# Side-chain swaps in a minibinder against a VOC domain-containing protein

Target, a VOC domain-containing protein from an Actinomycetes bacterium: MSVSRQSQESLTVSARPTFREPFPILYVGDVQRSIRFYTESLGFEVSYRWPSEGETAFAFLELDPLGIAVSRRRPEHEGRDFELCLYTDDADRAAAQLREAGADEVQPPRDEPWGERRTYLRDPDGSLVHIAQSQ

Starting design, a 91-residue helical minibinder: RDRDRDRDRDRRDRRRRERRLFRVIPEFFESLDDDEAEEFLLELAKQARSSAQSAFFKFVVFELMEFLMHRRGKDDRRTRSLFSKLYKLLQ

The predicted pose of the binder on its target:
């Protein structure tokens, strides 16, 4: 790989929409066990959990700047271990470039009631990628 | 000097956390059946009353309630009863 080719790839990347604040939603069989692992072994803190009492089905964990959501696996998650969430500065451009690249678009960019413009695509292995633009 | 910078950093961290939570909570909520969705909203509303981020959680509760009303239809009595409960909790 020459320095010239590496420089060309950097320029190509800078012309694309930007992406920030990535985090996964992990689908697990035992949410409490996962919470213990991330908090006790890795130092994450629980910033949100539901239910607040009893067996937790969903939690968001933070170790700044990292964020991880942990959700109880359900039948509709069949075959998936996680989903990837990304923010972008331009959801329409991101979706267009990914379509041109052959990505499997599940949902084109759409305004959601909660003030985001979201698009959903699958990576080559079928994992869902949530791309959102704040409006 | 550092007090104003600490306060600004705390606000920025809170906004980032709120963005992340707002992105994932609707996704999780959509996966819930009707009974679980109502339990989730009631619990979230109770947390909103006791949280330093009360305004944010109140916003989330009502946005999700609006989503639920779209899903079930505008005349659903169970949904209207839930809305009344949530409104009382968040007063």
């Amino acid at each position: 790989m020459s320095v010239s080719r590496q420089s060309q790839e950097s320029l190509t990347v800078s012309a694309r929409p930007t992406f920030r604040e990535p985090f996964p939603i992990l689908y697990v069989g035992d949410v409490q066990r996962s919470i213990r692992f991330y908090t006790e072994s890795l130092g994450f803190e629980v910033s949100y959990r539901w239910p607040s009492e009893g067996e937790t089905a969903f939690a968001f964990l933070e170790l700044d700047p990292l964020g991880i959501a942990v959700s109880r696996r359900r039948p509709e998650h069949e075959g998936r271990d996680f989903e990837l969430c990304l923010y972008t500065d331009d959801a329409d451009r991101a979706a267009a470039q990914l379509r041109e690249a052959g990505a499997d678009e599940v949902q084109p960019p759409r305004d959601e009631p909660w003030g985001e413009r979201r698009t959903y695509l699958r990576d080559p292995d079928g994992s869902l990628v949530h791309i959102a633009q704040s409006q | 000097r550092d007090r104003d910078r600490d306060r600004d950093r705390d606000r920025r961290d809170r906004r980032r956390r709120e963005r992340r939570l707002f992105r994932v909570i609707p996704e999780f909520f959509e996966s819930l059946d009707d009974d679980e969705a109502e339990e989730f909203l009631l619990e979230l509303a109770k947390q909103a009353r006791s949280s330093a981020q009360s305004a944010f959680f109140k916003f989330v509760v009502f946005e999700l309630m609006e989503f639920l009303m779209h899903r079930r239809g505008k005349d659903d009595r169970r949904t209207r009863s839930l809305f009344s409960k949530l409104y009382k909790l968040l007063q």

The site lies mainly on the target's β-strands. Binder helix 1 runs across target F23, I25, F58 and F60, with the acidic E62, D64 and E83 around them. Helix 2 covers target Y48 and W50, while helices 1 and 3 both meet a loop bearing target W114. All structures and outcomes here are computed predictions, untested by experiment.

## Helix 1 and the strand surface

In trial 1, E27V+F28Y appears to boost binding in the prediction. Binder E27 sat near target E83, a like charge; valine removes that pairing, keeps the contact with target H130 and adds target I25 and C85. Binder Y28 still rests on target W50 and F58, though no longer on A57. Removing a repulsion from a partly nonpolar patch plausibly helps, but this trial cannot separate the swaps. Both are carried forward.

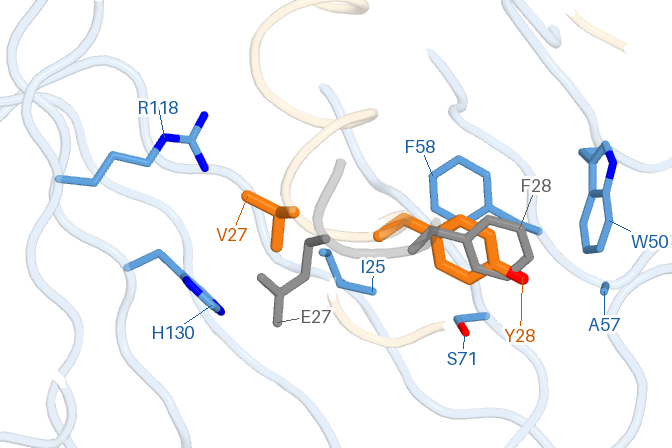
E27V+F28Y near target I25, W50, F58 and H130, with old side chains gray, new ones orange and target residues blue. Here and below, any dashes link polar atoms that lie close in one sampled model; the text counts only contacts that most of the models share.

If V24A+Y28M+E36Q+F40R is made, as in trial 2, the binder is predicted to bind far worse than the best design so far. The model cannot place it reliably, so the new contacts are unknown. Binder V24 lay against target F23, I25, F58 and F60, binder Y28 and F40 flanked target W50, and binder E36 formed a salt bridge with target R74. Losing two rings at W50 could be costly, but no single swap can be blamed.

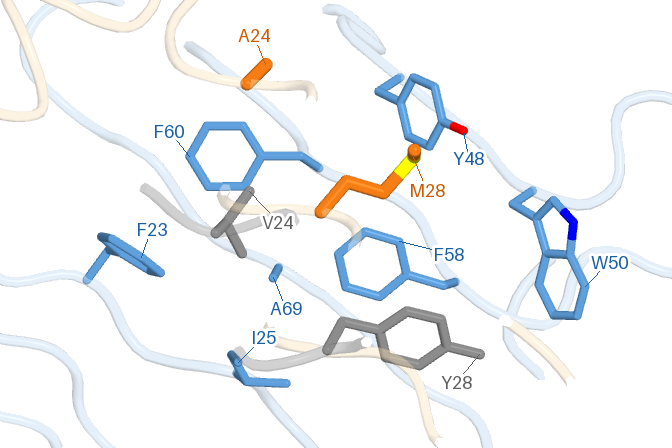
V24A+Y28M laid onto the earlier design's pose, near target F23, I25, W50, F58 and F60.

With Y28N in place in trial 3, predicted binding is far weaker than for the best design so far. Again no dependable pose emerges. A short, polar asparagine presumably cannot replace the broad face that tyrosine presents to target W50 and F58.

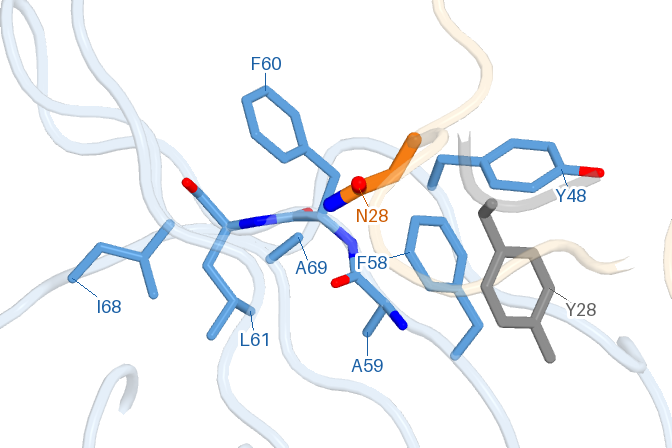
Y28N laid onto the earlier design's pose, near target Y48, F58 and F60.

Trial 4 introduces Y28F, and the binder is expected to bind less readily. Phenylalanine meets the same target W50 and F58, so the contacts do not explain the drop. Since only the hydroxyl differs, the trials at binder position 28 suggest that the ring matters and that the hydroxyl adds something further. Y28 stays.

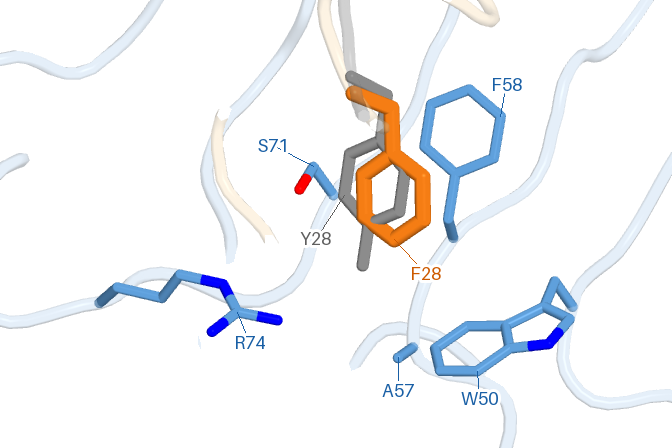
Y28F beside target W50, A57 and F58.

For R20Q+V24A+I25M+S31Y, in trial 5, the prediction in a word is better. Binder S31 only grazed target E76, whereas tyrosine lies against target E76 and H77 and hydrogen-bonds to R80 and E83. Binder Q20 gives up arginine's salt bridges to target E62 and D64 and rests on F23 and F60. The smaller binder A24 retains target F23 and F60, and binder M25 takes over isoleucine's contact with target Y48.

Tyrosine's reach into a polar rim is an attractive explanation, although it is not tested alone. The result also shows that V24A, part of trial 2, is acceptable in other company. All four swaps are carried forward.

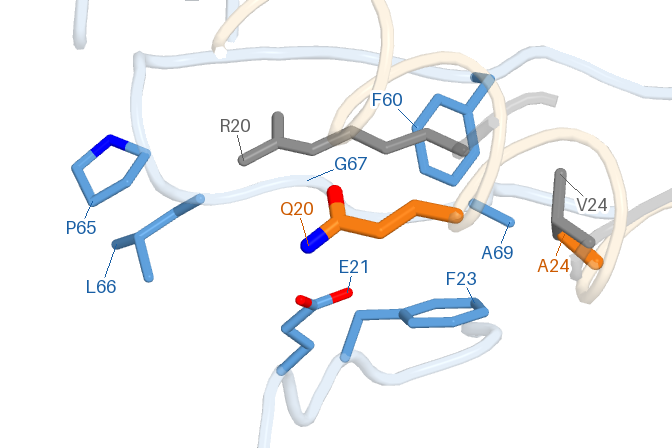
R20Q+V24A near target E21, F23, F60 and P65.

According to the model, P26L in trial 6 moves binding upward relative to the best design so far. Both proline and leucine at this binder position contact target W114. Nearby, binder R23 gains a hydrogen bond to target Y87, a salt bridge to E116 and contact with H130, while binder V27 loses H130 and binder Y28 loses target S71. Leucine restores a backbone hydrogen-bond donor, so it may steady the helix as well as offer the tryptophan a larger nonpolar surface. L26 is carried forward.

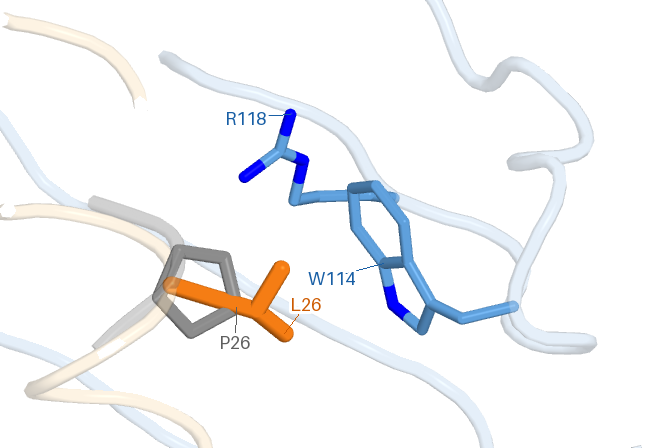
P26L beside target W114 and R118.

## Helices 3 and 2 at the flanks

In trial 7, H70D appears neutral for predicted binding. Aspartate keeps the binder histidine's contact with target P113 and adds a salt bridge to target R110, while binder R23 loses its hydrogen bond to target Y87 and its packing against H130. The changes may offset each other, or a salt bridge at this edge may be worth little. The swap is not kept.

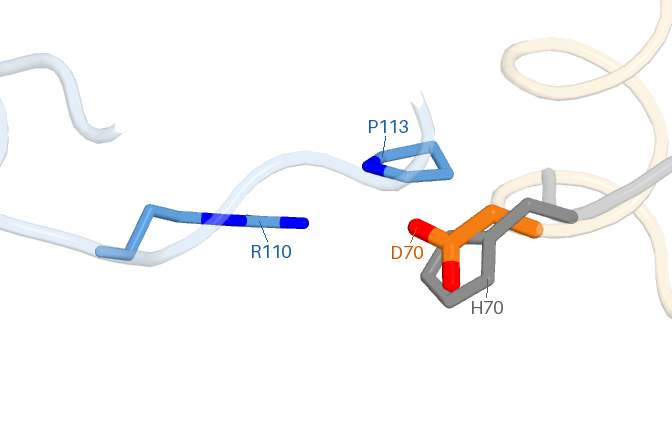
H70D beside target R110 and P113.

If E39D is made, in trial 8, the binder is expected to bind about equally well. Binder position 39 only brushes target W50 with either acid, so shortening it probably has little to disturb. E39 stays.

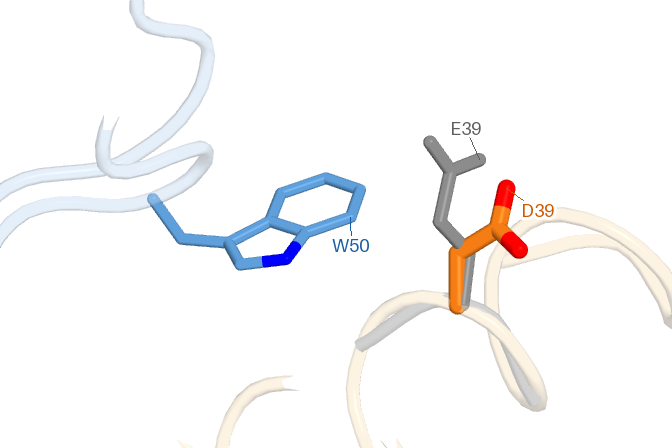
E39D beside target W50.

With E39Q+F40E+E43I+Q47R in place in trial 9, modelled binding is far weaker than for the best design so far. Binder F40 spanned target Y48 and W50; glutamate packs against and hydrogen-bonds to W50 but loses Y48. Binder I43 also touches W50, but lacks the old glutamate's hydrogen bonds to target W50 and S52. Binder R47 trades a hydrogen bond to target Y48 for packing there and a bond to the R49 backbone, and binder Q39 makes no lasting contact. Putting a charge in place of a ring on this aromatic patch is a plausible cause, though not an isolated one. None is kept.

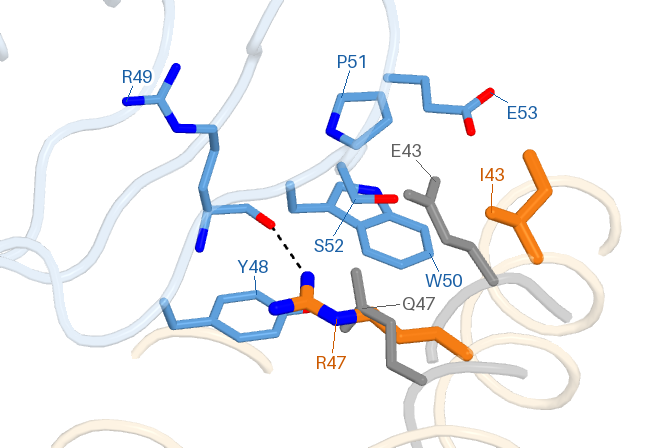
E43I+Q47R near target Y48, R49, W50, P51 and S52.

## Charged and polar contacts across the interface

Trial 10 introduces R23E, and the binder is predicted to bind about as before. Binder R23 paired with target E116, sat near the like-charged R118, and hydrogen-bonded to Y87 and H130. Glutamate reverses the pairing, bridging to R118 beside E116, and still rests on target F23 and Y87. Binder E30 meanwhile loses its links to target R118 and Y120. With both charges present on the target, either sign seems to find one partner and one repulsion. R23 stays.

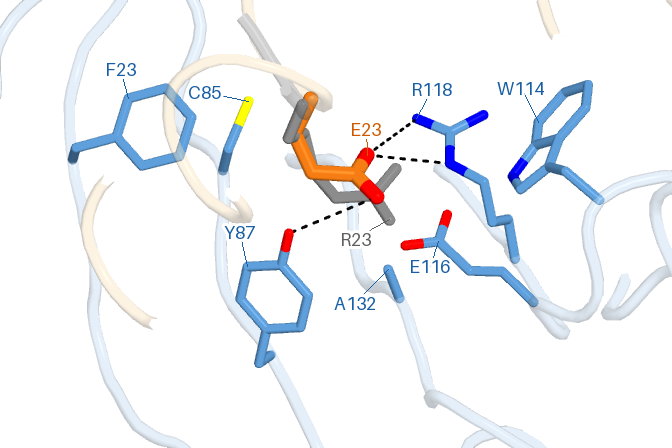
R23E near target F23, Y87, E116 and R118.

For Q20R, in trial 11, the computed outcome is essentially neutral. Both binder side chains lie on target F23 and F60, and the hydrogen bond shifts from the backbone of target E21 to that of P65. Arginine does not recover its earlier salt bridges. This reversal suggests that R20Q contributed little to the gain in trial 5. Q20 stays.

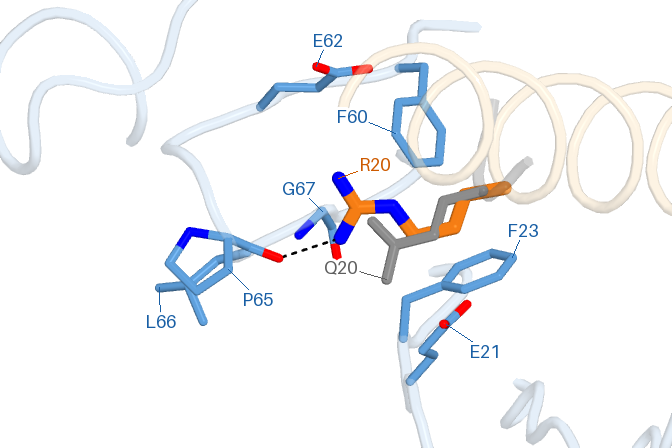
Q20R near target E21, F23, F60 and P65.

According to the model, D13K+E30S+F40V+F67Y in trial 12 moves binding downward. Binder K13 turns a like-charge pairing with target D64 into a salt bridge, and binder Y67 keeps the contact with target W114. However, binder S30 loses glutamate's links to target R118 and Y120, and binder V40 reaches target W50 but not Y48. Those losses may outweigh the new salt bridge. E30's links also vanish in the neutral trial 10, which points tentatively to F40V. None is kept.

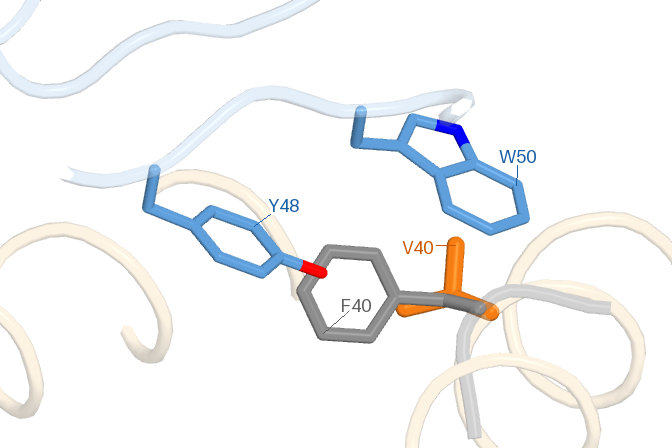
F40V beside target Y48 and W50.

In trial 13, R23V+Q47E+F67V+M69A appears to leave predicted binding about level. Binder V23 keeps only target F23 from arginine's many partners, and binder E47 loses the hydrogen bond to target Y48. Binder V67 still meets target W114, and binder position 69 has no persistent contact before or after. Together with trial 10, this suggests that R23's polar network is dispensable. Binder F40 also slips off target Y48 here, so that lost contact alone is unlikely to explain trials 9 and 12. The swaps are not kept.

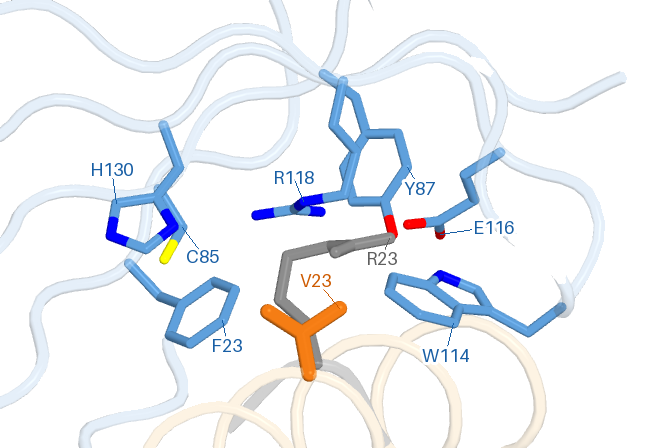
R23V near target F23, Y87, E116, R118 and H130.

## The edge near target S47 and W50

If Q53F is made, in trial 14, the binder is expected to bind about as well. Q53, in a binder loop, only skims target S47, and phenylalanine finds no stable partner. A hydrophobic ring presumably offers little without a surface to cover. Q53 stays.

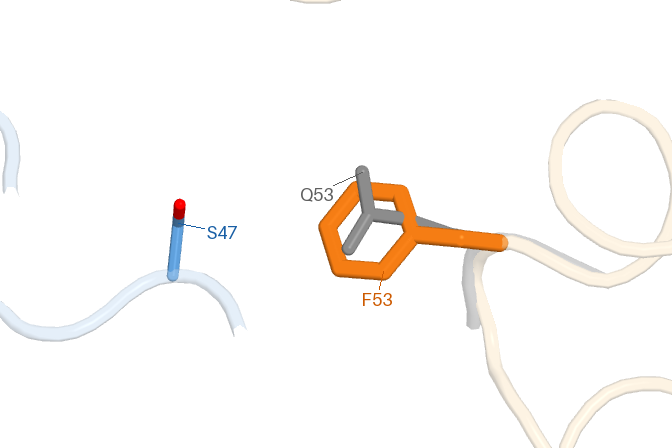
Q53F near target S47.

With E39D+E43S in place in trial 15, modelled binding roughly matches the best design so far. Binder E43 hydrogen-bonded to target W50 and S52 and lay against P51; serine hardly reaches W50, and binder D39 remains marginal. Those bonds therefore seem to add little, perhaps because water can replace them, and their loss is a less likely cause of the drop in trial 9. Neither swap is kept.

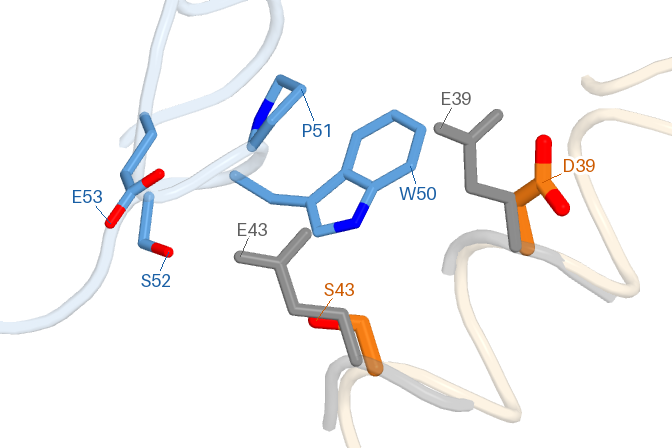
E39D+E43S near target W50, P51 and S52.

## Helix 1 at target F60 and the polar rim

Trial 16 introduces L21F+Y31R, and the binder is predicted to bind less readily. Binder F21 contacts target Y48 and F60, as leucine did. Binder R31 gains a salt bridge to target E83 and a hydrogen bond to target Y27, but loses tyrosine's packing on E76 and H77 and its hydrogen bonds to R74 and R80. The lost ring may matter more than the new charge pair, although crowding by F21 cannot be excluded. Neither swap is kept.

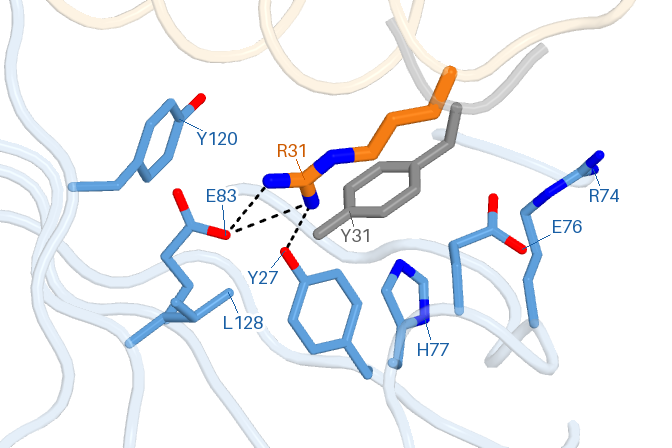
Y31R near target Y27, R74, E76, H77 and E83.

## The resulting design and the target's preferences

The best design overall is that of trial 6, carrying R20Q+V24A+I25M+P26L+E27V+F28Y+S31Y. It is predicted to bind far better than the starting design, with a confidently modelled interface.

Final sequence: RDRDRDRDRDRRDRRRRERQLFRAMLVYFEYLDDDEAEEFLLELAKQARSSAQSAFFKFVVFELMEFLMHRRGKDDRRTRSLFSKLYKLLQ

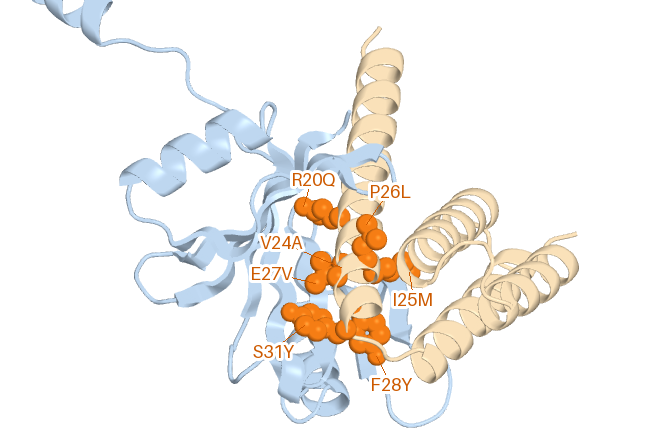
The whole final complex, with the target pale blue, the binder pale orange and side chains that differ from the start as orange spheres.

The predictions favor a helix 1 that covers the target's aromatic surface with nonpolar side chains. The clearest preferences, each tested singly, are tyrosine over phenylalanine or asparagine at binder position 28, against target W50 and F58, and leucine over proline at position 26, against target W114. Combined swaps support valine at binder position 27, on target I25, and tyrosine at 31, on target E76, H77 and R80. Binder L21, A24 and M25 cover target F23, Y48, F58 and F60. Binder F40 seems worth keeping beside target Y48 and W50, since every variant replacing it fares worse, always alongside other swaps.

Binder positions 20, 23, 39, 43, 47, 53, 67, 69 and 70 look more permissive, and new salt bridges at 23 and 70 bring no predicted gain. The predictions argue most firmly against a small polar residue at binder position 28, and more tentatively against an acid at 27, near target E83, or trading the rings at 31 and 40 for charged side chains.